Minibinder variants against a Staphylococcus DUF1381 domain-containing protein

Target sequence: MAKEVIGRNERVILVQVNTKTGDERALYKDDYGGGFQPTTNVAAATDFETKEKADKLAEMLNMLYSMTGNVFKAHSVSEVVERKFLDKELTDNVEKENETTERDTNS

Starting binder sequence: SNNFKTTRDLLKQGLEQLKKYYDQVKNAGGDKKKKADLKSKAKQVNKAFKLLAKLQAGYKPEKNEEEVEKLEPEEYLKAVIARAKRILKYLFGD

In silico complex, binder last:
């Protein structure tokens, strides 16, 4: 289960790629009239929740890119962010002590 | 980057593409195959317009969808261009 900051969080976003340069932008929904906008700020990217929802928009963007001669391609992208307390090593160290002891004996 | 486009800019480009197809249909003479191909391309652009508008702002389908789909190519393009303009005005105030 994800907390507000600590833990593992997964989401599905869209990324536009300029197929000539390799440049990338995430897509962000601007509720104030701009539509979906390109951004380098991945944290601001719209969470589509599922690949299916993201792919619906990607398919339509790619159709328009193709029909209008644009060089872009949109992709659904899985984002996984994991954050851990660095000062909570005791639990991890206990789990790894048995493995470290075996490696130290053989090394 | 100035290379990347908003969905507003992309939809405006889609409208211009529909206008190009309309001009080509008007200039196709009696070439029924070319007119049908242009209508087919216009259908793809129209589908993208409607879906993006629905996804962005909850735009609801207009009542005459099936009637428009049956139109001959020139009238079809007139109808979907008018629709694209209404969608752009609804979404962005253009």
């Amino acid at each position: 289960m994800a907390k507000e900051v600590i833990g593992r969080n997964e989401r599905v976003i869209l990324v536009q790629v300029n197929t000539k340069t390799g440049d990338e932008r995430a897509l962000y929904k601007d509720d104030y009239g701009g539509g979906f906008q390109p951004t380098t700020n991945v944290a601001a990217a719209t969470d589509f929740e599922t690949k299916e929802k993201a792919d619906k928009l990607a398919e339509m963007l790619n159709m328009l890119y193709s029909m209008t001669g644009n060089v872009f391609k949109a992709h659904s992208v899985s984002e996984v962010v994991e954050r851990k307390f660095l000062d909570k090593e005791l639990t991890d160290n206990v789990e790894k002590e048995n493995e470290t002891t075996e490696r130290d004996t053989n090394s | 980057s100035n290379n990347f486009k908003t969905t507003r800019d992309l939809l405006k480009q889609g409208l211009e593409q529909l206008k190009k197809y309309y001009d080509q249909v008007k200039n196709a003479g009696g070439d029924k195959k070319k007119k049908a191909d242009l209508k087919s391309k216009a259908k793809q652009v129209n589908k993208a317009f409607k879906l993006l508008a629905k996804l962005q702002a909850g735009y609801k389908p207009e009542k005459n969808e099936e009637e428009v789909e049956k139109l001959e190519p020139e009238e079809y393009l007139k109808a979907v261009i008018a629709r694209a303009k209404r969608i752009l005005k609804y979404l962005f105030g253009d």

The site includes a largely hydrophobic helical face of the target (L57, M60, L61, M63, L64, Y65, M67), the glycine loop G33 to G35, and strand residues such as Q16, F36, Q37 and F72. The binder lays its N-terminal loop against the strands, helices 1 and 2 against the helical face, and helix 4 against the glycines.

All structures and outcomes here are computed, and none is measured. Each step mutates the current lead, the best-ranked binder so far.

1. T6->E changes an N-terminal loop residue that rests against target Q37. The variant ranks far worse and is dropped. It has no reliably predicted placement on the target, so its contacts are unknown. A longer, charged side chain may fit poorly just before the backbone hydrogen bond between binder T7 and target F36.

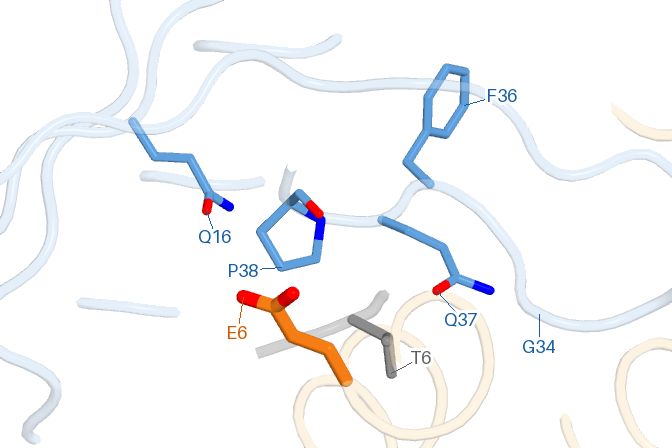
T6->E overlaid on the earlier design's pose, with the old side chain gray, the new one orange, and target residues including F36, Q37 and P38 blue. Only one of the repeated predictions is pictured each time, with dashes for its possible hydrogen bonds; a bond that most other predictions lack is treated as absent in the text.

2. F4->N replaces a loop phenylalanine that contacts target Q16, D23, E24, R25, P38 and F72. Computed binding goes down, so F4 stays. N4 only grazes target P38, while binder N3 gains hydrogen bonds to target Q16, N18 and D23. These apparently cannot make up for the ring's broad packing.

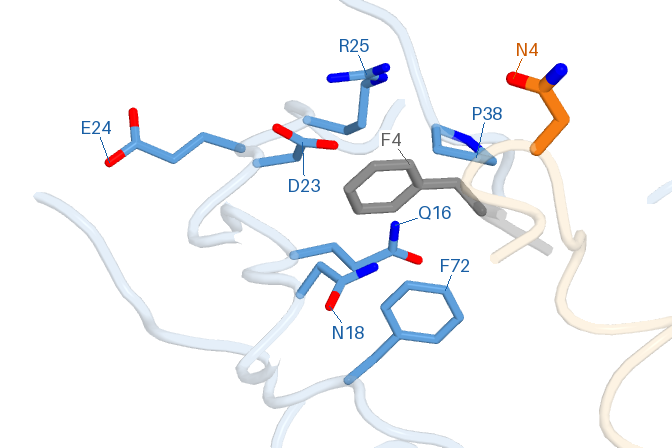
F4->N among target Q16, N18, D23, E24, R25, P38 and F72.

3. D94->N removes a side-chain charge at the binder's C-terminus, which has no stable contact with the target. The mutation is predicted to be neutral and is not kept. N94 makes no lasting contact either, which probably explains the indifference.

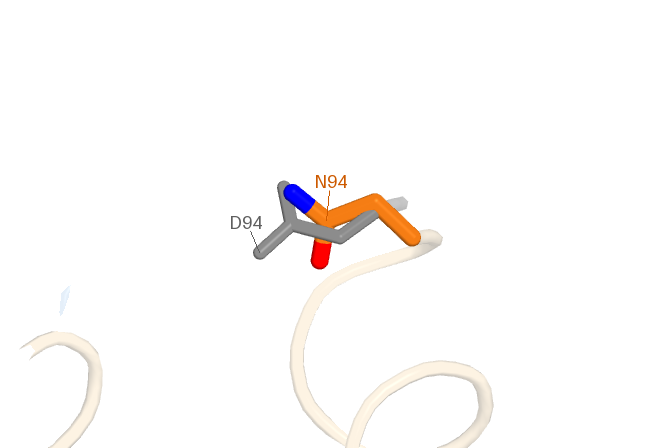
D94->N, with no target residue near enough to show.

4. F92->L shrinks a helix 4 residue that lies against target G33 and G34. This ranks worse, and F92 is retained. L92 has no consistent target contact, and binder Q56 loses its hydrogen bond to target K29 and its packing on G35. Glycines expose their backbone, which a flat ring probably covers better than a branched side chain.

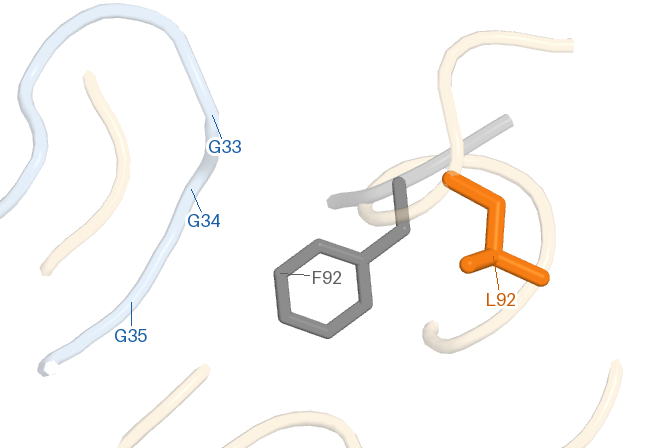
F92->L beside target G33, G34 and G35.

5. K5->I replaces a loop lysine that touches target N70 and F72. Computed binding goes up, and the variant becomes the current lead. I5 makes a backbone hydrogen bond to target Q16 and sits against Y65 and F72, although binder F4 loses contact with target Q16, D23 and E24. Isoleucine likely suits the aromatic neighbours and favors an extended backbone.

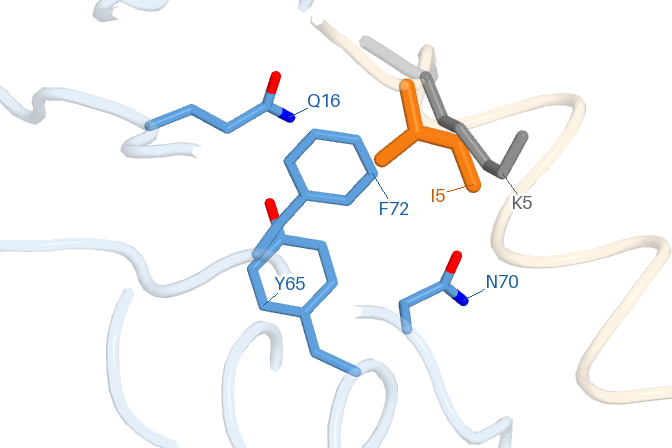
K5->I with target Q16, Y65, N70 and F72.

6. V45->D puts an acid in helix 2 where valine meets target M67. It is predicted to be strongly deleterious and is discarded. D45 still reaches M67, but binder K41 and K47 lose their contacts with target M67 and M60, respectively. The likely cost is stripping water from a carboxylate against a nonpolar surface.

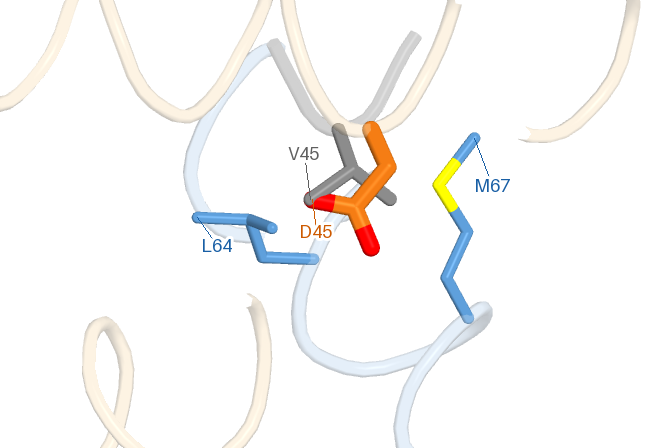
V45->D next to target L64 and M67.

7. Q56->R alters a helix 2 glutamine that, in the current lead, hydrogen-bonds to the backbone of target D30 and G35 and leans on G35. The ranking hardly moves, so Q56 remains. R56 only brushes target K29, Y32 and G34, and binder L52 loses contact with target L61. The contacts do not explain why these losses are tolerated.

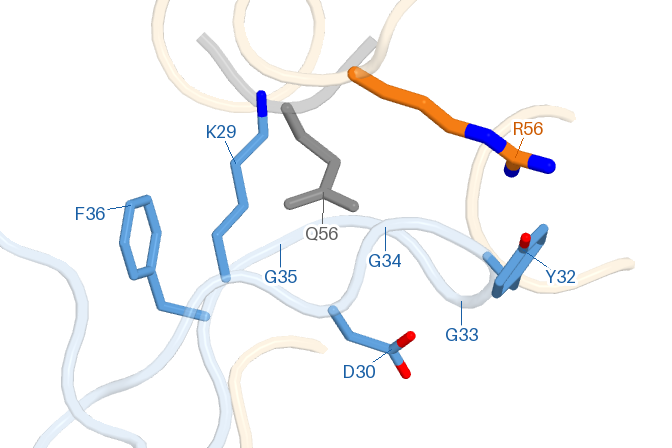
Q56->R near target K29, D30, Y32, G34 and G35.

8. Q56->H puts a polar ring in place of the same glutamine, with its bonds to target D30 and G35. Computed binding is essentially unchanged, and the current lead stands. H56 makes only faint contact with target K29, G34 and G35. Together with step 7, this suggests that the glutamine's hydrogen bonds add little net benefit.

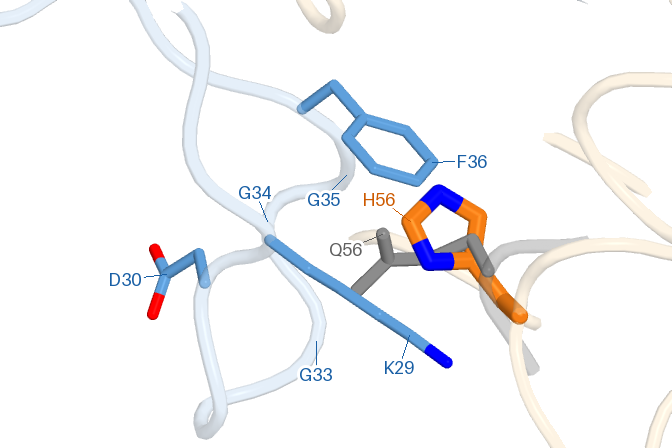
Q56->H near target K29, D30, G34 and G35.

9. T6->N exchanges the loop threonine resting on target Q37 for a small amide. The variant ranks better, and N6 joins I5 in the current lead. N6 keeps the packing and adds a hydrogen bond to Q37, while binder F4 regains target Q16, D23 and E24. Binder I5 loses target Y65, and binder L55 loses a backbone hydrogen bond to target K29. A short, neutral hydrogen-bonding group seems to fit where glutamate does not.

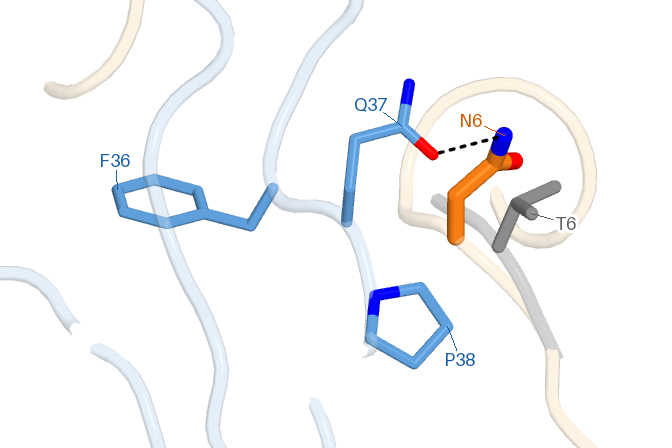
T6->N alongside target F36, Q37 and P38.

10. N3->M/Q13->N/L91->Q changes three binder regions. N3 in the loop grazes target N18 and F72, Q13 in helix 1 contacts target T68 and hydrogen-bonds to N70, and L91 in helix 4 skims target G33. The set is predicted to be neutral and is not carried forward. N13 keeps T68 but loses the hydrogen bond, while M3 and Q91 lightly touch F72 and G33, respectively. Binder R8 and L55 gain target contacts as Q44 and Q56 lose some, so opposing effects may cancel.

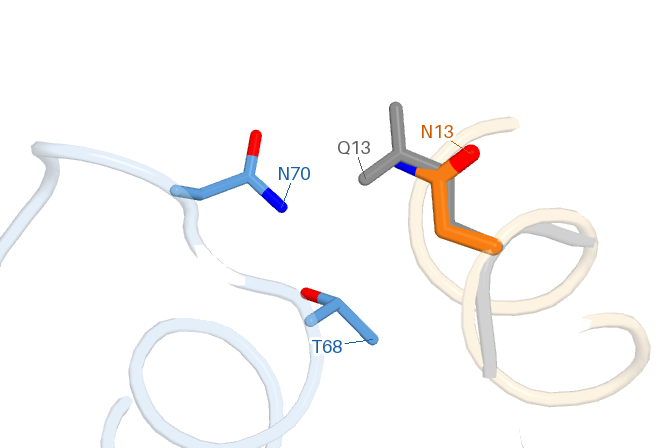
Q13->N with target T68 and N70.

11. L51->E introduces a charge in helix 2 where leucine contacts target K56 and M60. The mutation is predicted to be beneficial and enters the current lead. E51 retains only the M60 contact. Its carboxylate may be attracted to the nearby target K56 while staying hydrated, but no salt bridge is seen, so the contacts leave the cause open.

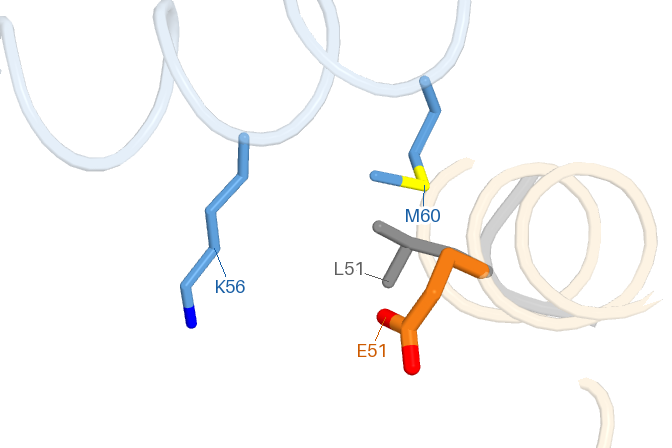
L51->E beside target K56 and M60.

12. Q17->L replaces a helix 1 glutamine in marginal contact with target M67 and T68. The variant ranks about level with the current lead and is set aside. L17 settles against M67, but this added hydrophobic contact appears to matter little by itself.

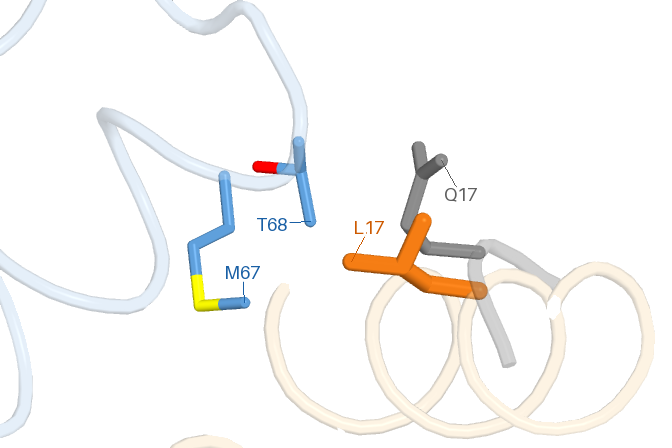
Q17->L with target M67 and T68.

13. D23->T changes a residue in binder helix 1 that makes no persistent target contact. Computed binding holds steady, and the mutation is not adopted. T23 also stays out of the interface, the likely reason nothing changes.

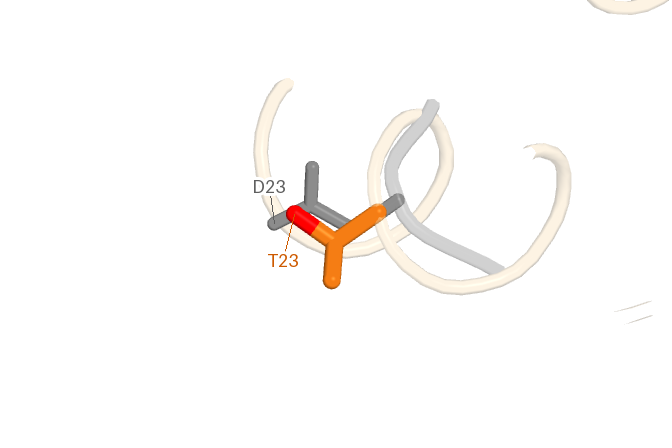
Binder D23->T, with no target residue close enough to draw.

14. Q44->K adds a positive charge at a helix 2 position that lies against target M63. The predicted effect is neutral, and Q44 stays. K44 holds the same contact, presumably because both side chains offer methylene groups to the methionine.

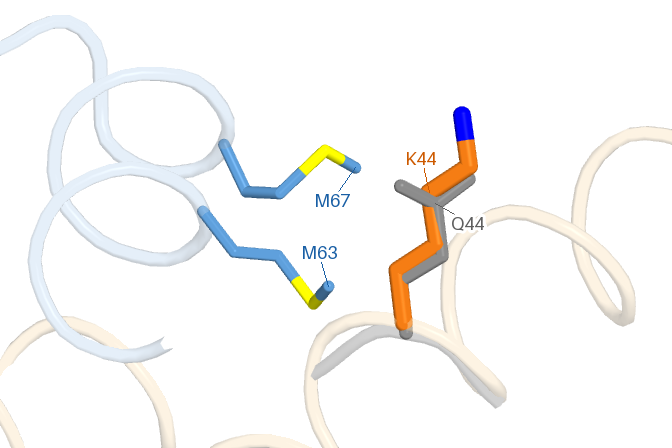
Q44->K next to target M63 and M67.

15. K41->Y swaps a helix 2 lysine touching target M67 for an aromatic residue. It ranks neither better nor worse, leaving the current lead in place. Y41 also touches M67, and the ring seems to offer no advantage over lysine's aliphatic stem.

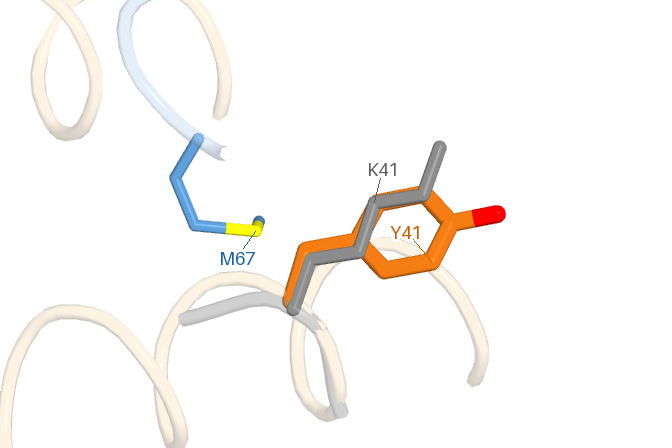
K41->Y beside target M67.

16. Q17->L/L52->I/L55->I combines the step 12 mutation with two in helix 2. Beforehand, Q17 grazes target M67 and T68, L52 contacts target L57, M60, L61 and L64, and L55 contacts target K56 and L57. Computed binding goes up, and all three are kept. L17 meets M67, I52 retains only M60, and I55 adds target F36. Binder L10 gains target L61 and binder Q56 gains target F36, while binder K41 loses target M67. Since Q17->L alone is neutral, repacking around the isoleucines is a plausible cause, but no single mutation can be credited.

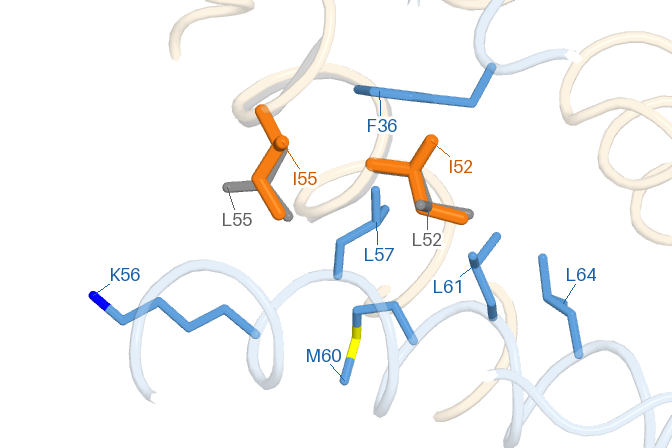
L52->I/L55->I with target F36, K56, L57, M60, L61 and L64.

The best design overall carries K5->I/T6->N/Q17->L/L51->E/L52->I/L55->I. It ranks far better than the start, and its interface is predicted with confidence.

Final binder sequence: SNNFINTRDLLKQGLELLKKYYDQVKNAGGDKKKKADLKSKAKQVNKAFKEIAKIQAGYKPEKNEEEVEKLEPEEYLKAVIARAKRILKYLFGD

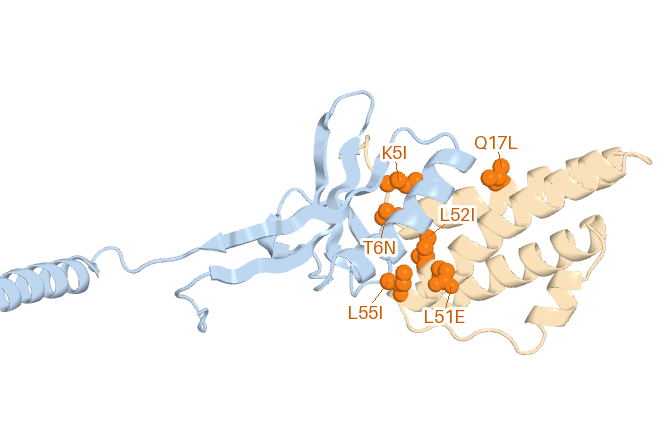
The final complex, with the target pale blue, the binder pale orange, and side chains that differ from the start as orange spheres.

Along the target's strands, the predictions favor a binder loop with an aromatic ring at 4, a branched hydrophobic residue at 5 and a small neutral amide at 6, followed by T7 bonded to the backbone of target F36. Over the glycine loop, they prefer phenylalanine to leucine at binder position 92.

Against the helical face, the favored binder has nonpolar side chains at 10, 45 and 48, the combination of L17, I52 and I55, and glutamate at 51. Binder positions 23, 41, 44, 56 and 94 tolerate the substitutions tried without predicted gain. The predictions argue against acidic residues at 6 or 45, and against giving up the rings at 4 or 92.